# An antibody Fv against a DUF4222 protein: review of the interface

The target was a DUF4222 domain-containing protein from Enterobacterales, possibly a single domain of it.

Target sequence: MSKLTAKQFNDKYLVGHTFIYQRSRFLRGGPTVRTLGRAKDEGERTIVEIDIHPYYIDIDTLNC

Starting Fv, heavy and light variable domains: VH: QVQLVQSGAEVKKPGSSVKVSCKASGYTFTDSYMHWVRQAPGQGLEWIGVIIPASGTTAYNQKFKGRATITADKSTSTAYMELSSLRSEDTAVYYCARLSSGDFDIPEVLDVWGQGTLVTVSS VL: QIQLTQSPSSLSASVGDRVTITCSASSSVYYMYWYQQKPGKAPKAWIYKNSNLASGVPSRFSGSGSGTDYTLTISSLQPEDFATYYCQQQDDRYYTFGGGTKVEIK

Computed backbone of the complex, before any changes:
């Protein structure tokens, strides 16, 4: 499965869009979060700011 | 240079519609979001809505849902805002404004504004 | 949608005065933004992400606050500072502006 780039993510979701933050790759679910800015590519990761700790997370941890 | 140029002033009757255009130049149109904001005479700023030109995704101020339609034409780098069922309280200057681009350390602000389009709704 | 209430709606102050404008949100906001608008002109971004000054903004301006309560302060008012100042938030994907605070120089 291809990883979204920052541009692809930002083209799809407005800032403030609600996601499920999946902390564990093995367990489904997690807290509801909102993005606080546009995603940015950082090396091989694509990072976005969210409204709860740890505040800066890889977009791969976000589910709709 | 980055520029947003809007269509000219309009005088409209109550119950009609208006469509304001906003042509972008000097940047890649699909790299930034486009917002619409209005200001009635002597009043504050009022956000209407936003479009992501790359996808056509929109969101609207609930006050305008059902009356406002924001679109974008990627081939002409032009955004549009249409407001239907006009009333006298819709008399305002309508602005398009871009959310700052993803180039470098951008502060996520409405950094470039169009010149504004006066829409007058009179009976 | 988060609602923003600015206070005062207008004020009159002398050159050199310290001016404070408040913005109250109906629910918690992580980042507050401020815009300056002069008559007949489009707004300009003034303060972003609570306390950062936009390019070209004089250092007499500052932003502070967290949660639901935010302020814009002008430490020593100058004649060119007469304008209307708007707070704005975008945390909930809706861009909400406050009602504005008009600053007039005595």
């Amino acid at each position: 499965m291809s990883k979204l780039t920052a541009k692809q993510f930002n083209d799809k979701y407005l800032v403030g869009h609600t996601f499920i933050y999946q902390r564990s790759r093995f367990l489904r679910g997690g807290p509801t979060v909102r993005t606080l800015g546009r995603a940015k590519d950082e090396g091989e990761r694509t990072i976005v700011e969210i409204d709860i700790h740890p505040y800066y997370i890889d977009i791969d941890t976000l589910n709709c | 240079q980055v520029q947003l140029v809007q269509s000219g002033a309009e005088v409209k009757k109550p119950g009609s519609s208006v469509k304001v255009s906003c042509k972008a130049s000097g940047y890649t149109f699909t790299d930034s979001y486009m917002h619409w904001v209005r200001q009635a005479p002597g009043q504050g700023l009022e956000w209407i809505g936003v479009i992501i030109p790359a996808s056509g995704t929109t969101a609207y101020n609930q006050k305008f849902k059902g009356r406002a339609t924001i679109t974008a034409d990627k081939s002409t780098s032009t955004a549009y805002m249409e407001l239907s069922s006009l009333r006298s309280e819709d008399t305002a200057v309508y602005y398009c404004a871009r959310l700052s681009s993803g180039d470098f350390d951008i502060p996520e602000v409405l950094d470039v504004w169009g010149q504004g389009t006066l829409v007058t709704v009179s009976s | 949608q988060i609602q923003l209430t600015q206070s005062p709606s207008s004020l009159s102050a002398s050159v050199g005065d310290r001016v404070t404008i408040t913005c109250s949100a109906s629910s918690s906001v992580y980042y507050m933004y401020w815009y300056q608008q002069k008559p007949g002109k489009a707004p300009k971004a003034w303060i972003y992400k609570n306390s950062n000054l936009a390019s070209g903004v004089p250092s007499r301006f500052s932003g502070s606050g967290s949660g639901t309560d935010y302020t814009l302060t002008i430490s020593s008012l100058q004649p060119e500072d007469f304008a209307t100042y708007y707070c704005q938030q975008q945390d909930d994907r809706y861009y909400t502006f406050g009602g504005g605070t008009k600053v007039e120089i005595k």

In the starting model, heavy Y33, V50, I52 and T57 gathered around target L14, while heavy CDR1 and CDR2 made polar contacts with target K7, N10 and D11 on the preceding helix. Heavy E108 lay against target G37 and R38. Light Y30 and Y31 covered target L36, with light Y31 also reaching target E49, and light R93 rested on target L14 and G16.

Binder residues are labelled heavy or light and numbered sequentially along each chain, without an antibody numbering scheme. All structures were computed, and every effect on binding was a judgement from the modelled interface rather than a measurement. Each variant was built on, and compared with, the best design up to that point, called the incumbent.

## The surroundings of target L14 and L36

The first variant combined I to M at heavy position 52 with S to W at heavy position 100, and the predicted consequence for complex formation was a loss. Heavy I52 had rested against target D11 and L14, while heavy S100, in CDR3, had only grazed target R38. The variant could not be placed reliably on the target. Either the loss of isoleucine's branched shape or the bulk of tryptophan could have been responsible.

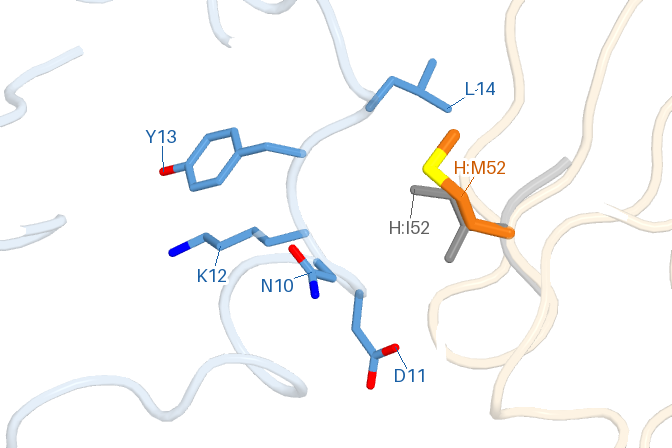
I to M at heavy position 52, overlaid on the earlier pose, with the old side chain gray, the new one orange and target N10 through L14 blue. Each close-up shows one of several predicted models, with close polar atoms joined by dashes; the description keeps to bonds found in a majority of the models.

With Y to W at light position 30, predicted binding came out about equal to the incumbent's. The CDR1 tyrosine had contacted target L36, and tryptophan extended that contact to target D51 and Y55. The wider footprint brought no evident benefit, so tyrosine stayed.

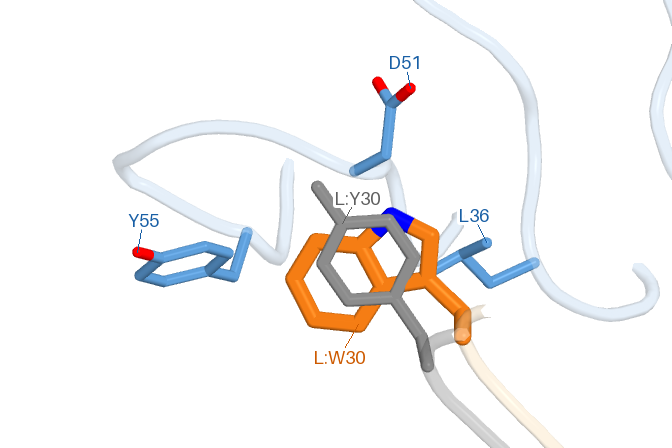
Y to W at light position 30, beside target L36, D51 and Y55.

The computed outcome for S to Y at heavy position 55 with R to S at light position 93 was a loss against the incumbent. Heavy S55 had hydrogen-bonded to the backbone of target D11, and light R93 had lain across target L14 and G16. No dependable pose emerged. A tyrosine cannot readily put its hydroxyl where a serine does, although this pairing did not isolate that effect.

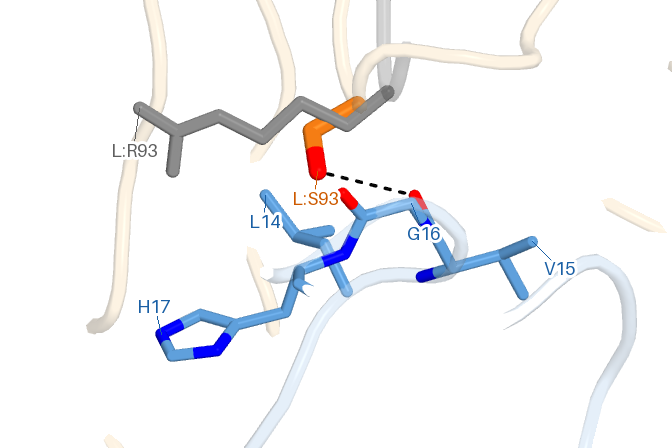
R to S at light position 93, with target L14, V15, G16 and H17.

Y to N at light position 31 was predicted to leave complex formation essentially unaffected. Asparagine kept a hydrogen bond to target E49 but gave up the ring's packing against target L36 and E49. Light D91 picked up contact with target L36, which may have compensated. The substitution was not adopted.

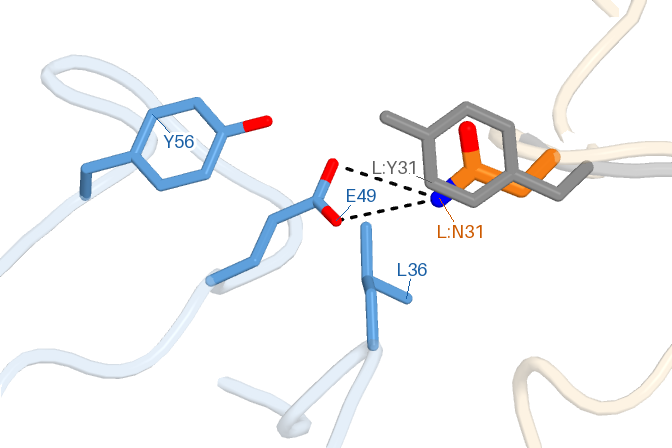
Y to N at light position 31, near target L36, E49 and Y56.

For I to Y at heavy position 52, Y to M at light position 31 and R to N at light position 93 together, the modelled consequence was a loss. The original residues had served both the target L14 and L36 patches, and methionine lacked the hydroxyl that had bonded to target E49. Without a trustworthy structure for the variant, the cause remained open.

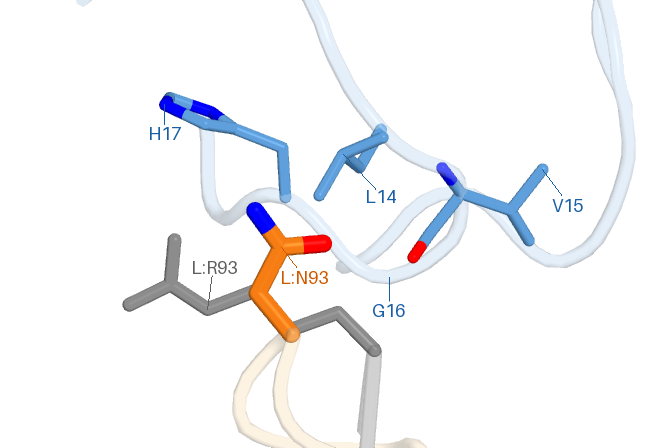
R to N at light position 93, alongside target L14 through H17.

With Y to F at light position 30, binding came out stronger in the prediction, and this variant became the incumbent. Phenylalanine retained target L36 and added packing against target D51 and Y55. Tryptophan had reached the same residues without a gain, so the contacts alone did not explain the result. A compact ring with no polar group may simply have fitted better.

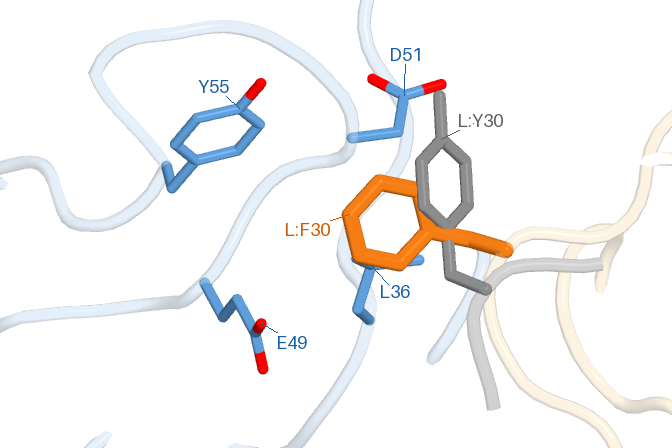
Y to F at light position 30, among target L36, E49, D51 and Y55.

## The heavy chain across the target helix, L14 and R38

Set against the new incumbent, the predicted outcome for A to S at heavy position 54 with E to F at heavy position 108 was a loss. The serine replaced packing against target D11 with a hydrogen bond. Heavy E108 had lain against target G37 and R38 and bonded to the latter's backbone, whereas phenylalanine hardly reached that arginine. Losing this polar anchor plausibly outweighed anything the serine offered.

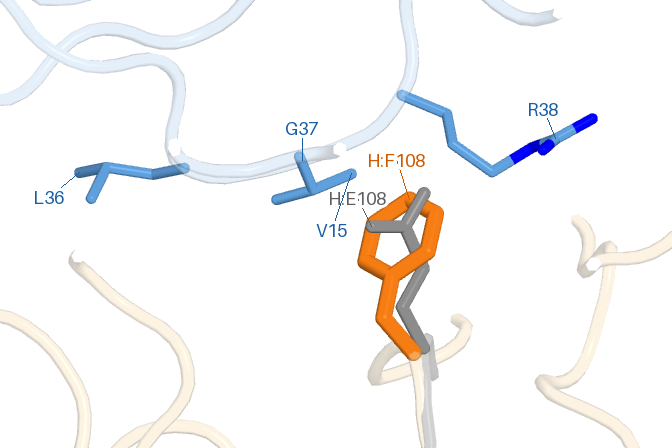
E to F at heavy position 108, with target V15, L36, G37 and R38.

V to K at heavy position 50 was predicted to disfavor complex formation strongly. Valine had formed part of the nonpolar cradle for target L14, and the lysine variant found no reliable binding arrangement. The likely difficulty was a long, charged side chain in a place where it would have to shed water beside a leucine.

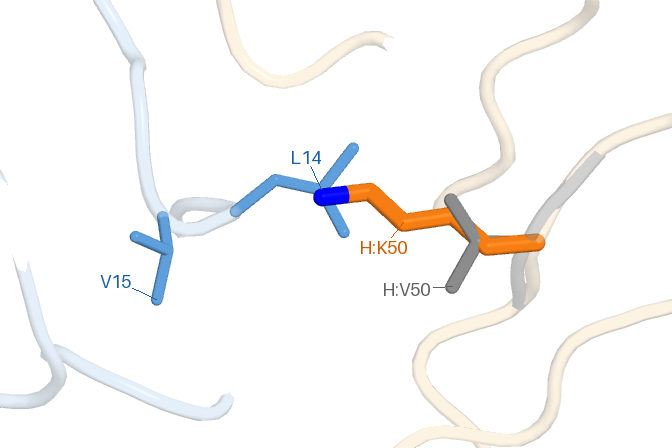
V to K at heavy position 50, superimposed on the earlier pose beside target L14 and V15.

G to D at heavy position 102 came with F to Y at heavy position 104, and the computed consequence for complex formation was a gain. Both CDR3 substitutions were carried forward. Glycine had just brushed target R38, and aspartate sat loosely near target N10, R38, A39 and K40. Tyrosine made less contact with target K40 than phenylalanine had.

Elsewhere, heavy L99 gained packing against target R38 and heavy S100 gained a backbone hydrogen bond to it, while heavy D31 lost its backbone bond and heavy E108 its packing there. The backbone bond from heavy T30 to target K7, seen in the starting model, also returned. The loop may have settled differently around the arginine, with the added negative charge suiting this basic patch, but neither substitution was tested alone.

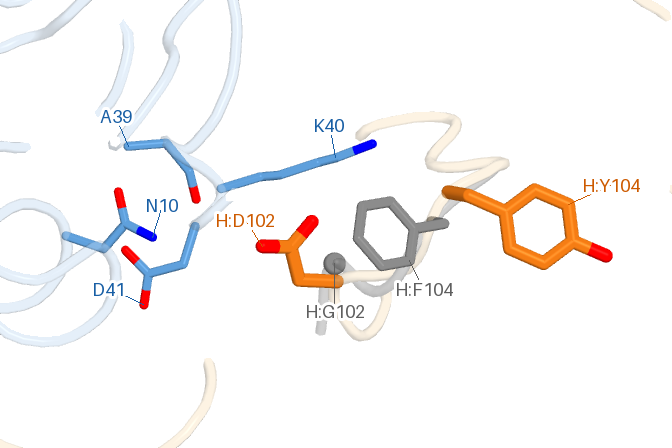
G to D at heavy position 102 and F to Y at heavy position 104, with target N10, A39, K40 and D41.

With Y to A at heavy position 33 and I to V at heavy position 106, modelled binding came out weaker than the incumbent's. Heavy Y33 had bonded to the backbone of target N10 and Y13 and pressed against target N10, L14 and R38, whereas heavy I106 had merely skimmed target R38. Neither replacement held a steady contact. Heavy T30, L99 and S100 also lost their interactions, though heavy D31 regained its bond to target R38 and heavy I52 reached target Y13. Removing the tyrosine seemed the likelier cause.

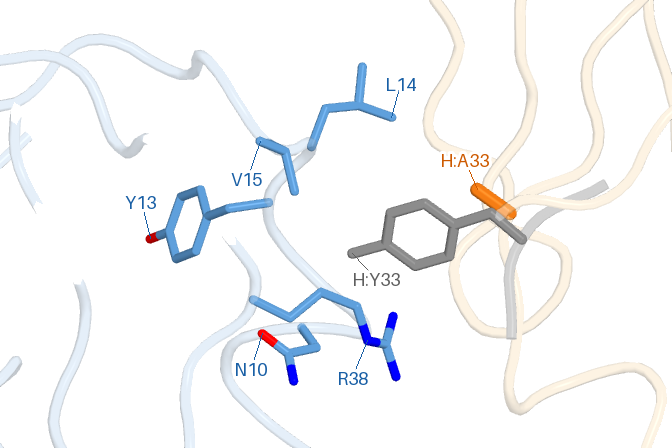
Y to A at heavy position 33, facing target N10, Y13, L14, V15 and R38.

The expected binding outcome for T to Y at heavy position 30, relative to the incumbent, was a wash. Both residues bonded to target K7 through their backbone, an interaction that need not depend on the side chain. Threonine was retained.

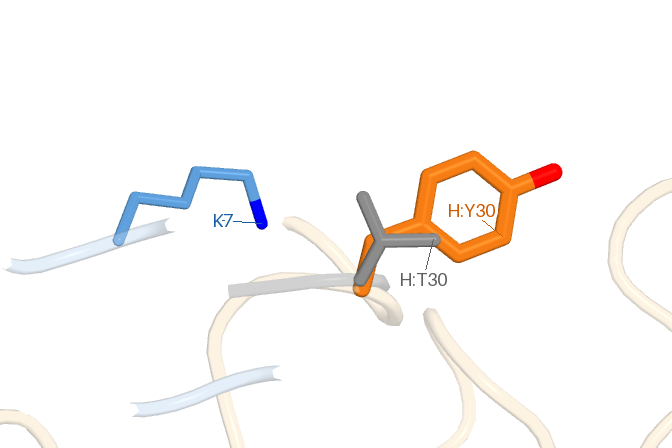
T to Y at heavy position 30, next to target K7.

## Both chains around target L14, R38 and E49

V to M at heavy position 50, together with Y to K at light position 31, was computed to disfavor complex formation by a large margin. Methionine still touched target L14, but heavy Y33 no longer did. Lysine traded the tyrosine's packing and hydrogen bond for a salt bridge to target E49, while light K49 lost its own bridge to that residue. Each newcomer may therefore have displaced a useful neighbor, though their shares of the loss could not be separated.

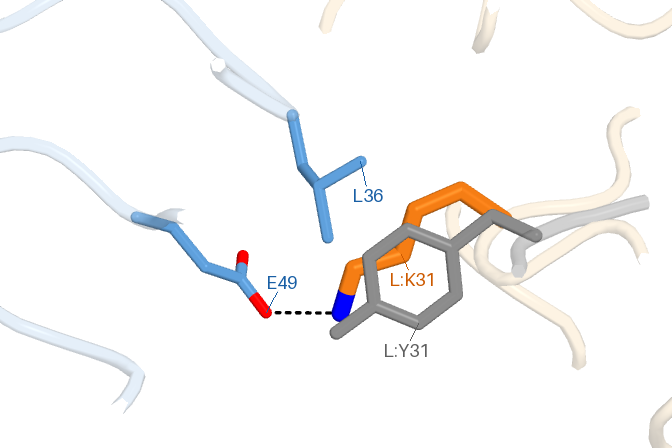
Y to K at light position 31, with target L36 and E49.

For I to L at heavy position 52 with S to D at heavy position 101, the predicted consequence was a large loss. Heavy I52 had contacted target D11 and L14, and heavy S101 had been at the fringe of target R38. No credible pose was available to explain the result. Leucine branches differently from isoleucine and might have fitted poorly, but the aspartate could also have disturbed an already acidic CDR3.

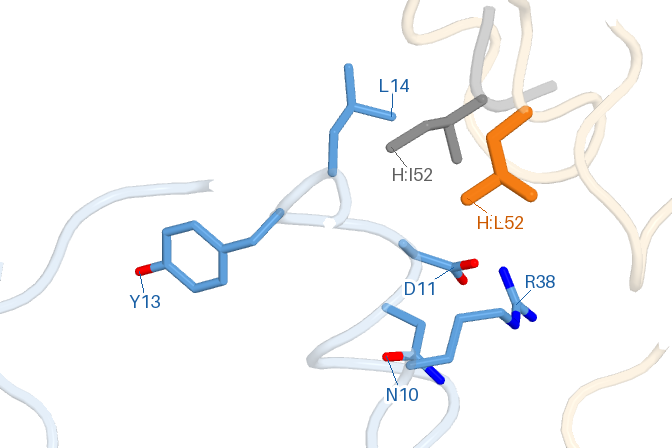
I to L at heavy position 52, among target N10, D11, Y13, L14 and R38.

## The CDR3 loops along target V15 to H17 and R34 to R38

With I to S at heavy position 106, D to S at light position 91 and D to G at light position 92, predicted binding came out stronger, and all three entered the incumbent. Heavy S106 hydrogen-bonded to target R38, which isoleucine had scarcely met. Light S91 lost the backbone bond that aspartate had made to target R34, keeping only a glancing contact. Light G92, like its predecessor, stayed at the margin of target G16 and R34, now also near target V15, and light Q90 gained a hydrogen bond to that valine's backbone. The new bonds offered a plausible explanation, but credit belonged to the set.

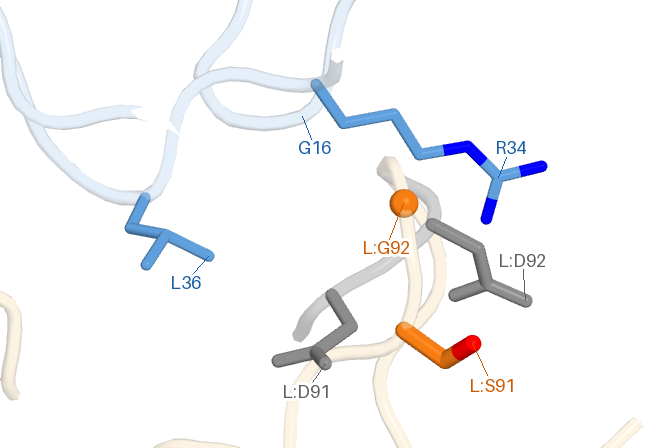
D to S at light position 91 and D to G at light position 92, near target G16, R34 and L36.

Compared with that incumbent, the modelled outcome for R to A at light position 93 was a wash. Arginine had spanned target L14, G16 and H17, while alanine kept only the leucine contact. The longer reach appeared dispensable in this background, although arginine stayed. This also cautioned against blaming light position 93 for the earlier combined losses.

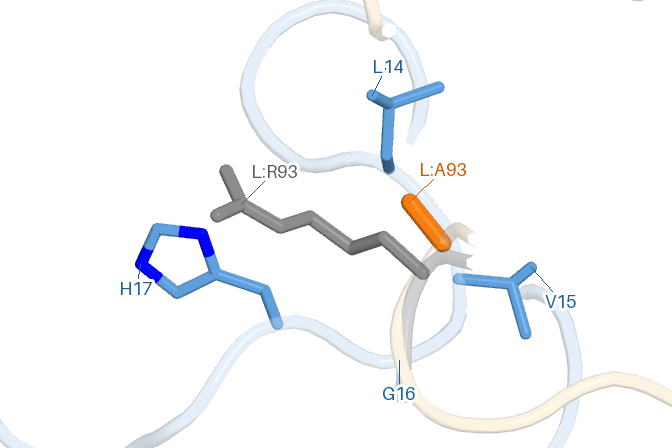
R to A at light position 93, beside target L14, V15, G16 and H17.

L to G at heavy position 99 was expected to disfavor complex formation sharply. Leucine had packed against target R38, and glycine made almost no contact. Heavy E108 lost its hold on target G37 and the R38 backbone, and heavy T30 lost its bond to target K7, although heavy D31 recovered a backbone bond to target R38. The leucine probably both supported the arginine and steadied CDR3, which a flexible glycine would do poorly.

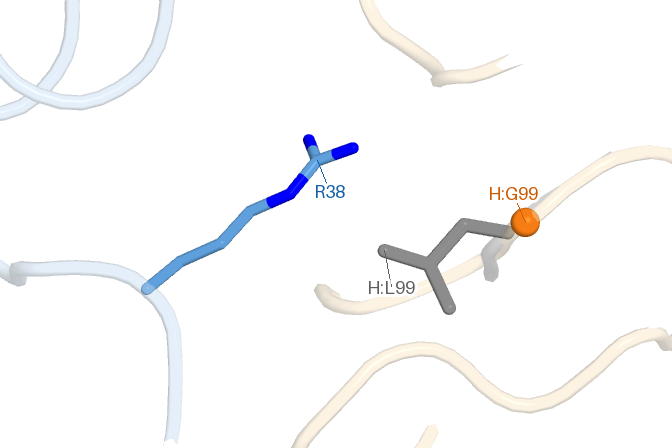
L to G at heavy position 99, with target R38.

## Heavy CDR2 at target D11

For S to K at heavy position 55, the predicted consequence for complex formation was a loss. Lysine lay against target D11 but lacked serine's hydrogen bond to its backbone, and no salt bridge appeared despite the opposite charges. A short hydroxyl-bearing side chain seemed to suit the site, a reading consistent with the earlier variant carrying tyrosine there.

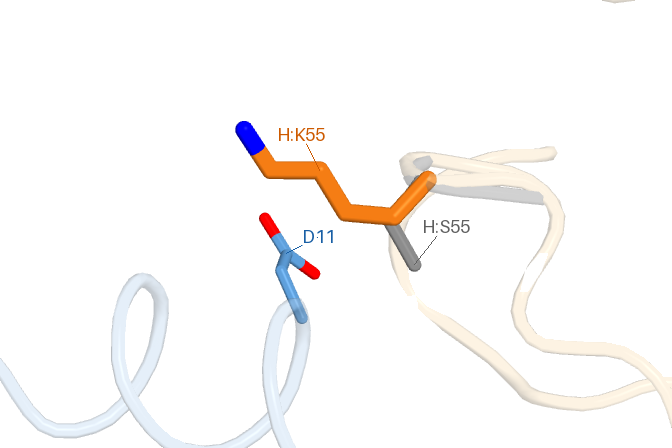
S to K at heavy position 55, beside target D11.

## The whole interface

The best design carried Y to F at light position 30, D to S at light position 91, D to G at light position 92, G to D at heavy position 102, F to Y at heavy position 104 and I to S at heavy position 106. Its predicted binding ranked far above that of the start, and its interface was modelled with moderate confidence.

Final sequence: VH: QVQLVQSGAEVKKPGSSVKVSCKASGYTFTDSYMHWVRQAPGQGLEWIGVIIPASGTTAYNQKFKGRATITADKSTSTAYMELSSLRSEDTAVYYCARLSSDDYDSPEVLDVWGQGTLVTVSS VL: QIQLTQSPSSLSASVGDRVTITCSASSSVFYMYWYQQKPGKAPKAWIYKNSNLASGVPSRFSGSGSGTDYTLTISSLQPEDFATYYCQQQSGRYYTFGGGTKVEIK

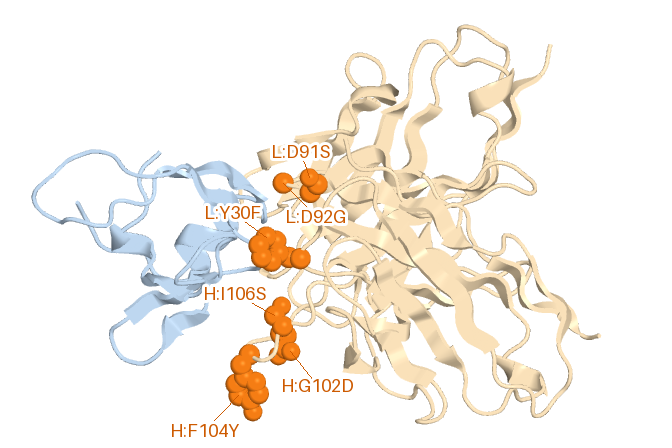
The whole final complex, with the target pale blue, the binder pale orange and side chains that differ from the start shown as orange spheres.

The predictions favored an uncharged, closely fitted cradle for target L14, formed by heavy Y33, V50, I52 and T57. A small hydrophobic residue at heavy position 50 had the most direct support, while the case for tyrosine at heavy 33 and isoleucine at heavy 52 rested on combined substitutions. Along the target helix, they favored a short hydrogen-bonding residue at heavy 55 for target D11. Heavy D31 supplied a salt bridge to target K7 but was never varied.

Around target R38, the predictions favored aliphatic packing from heavy L99 amid polar partners: the backbone of heavy S100, the hydroxyl of heavy S106 and the carboxylate of heavy E108, which formed a salt bridge in the final model. At target L36, D51 and Y55, phenylalanine was the preferred ring for light position 30, beside a neutral hydrogen-bond donor at light 31 for target E49. Heavy 30 and light 93 showed some latitude.

The predictions argued against lysine at heavy 50 or 55 and glycine at heavy 99. Less directly, they discouraged replacing heavy I52, stripping the ring from heavy Y33, making heavy 108 aromatic, or adding a charge that competed with an existing salt bridge.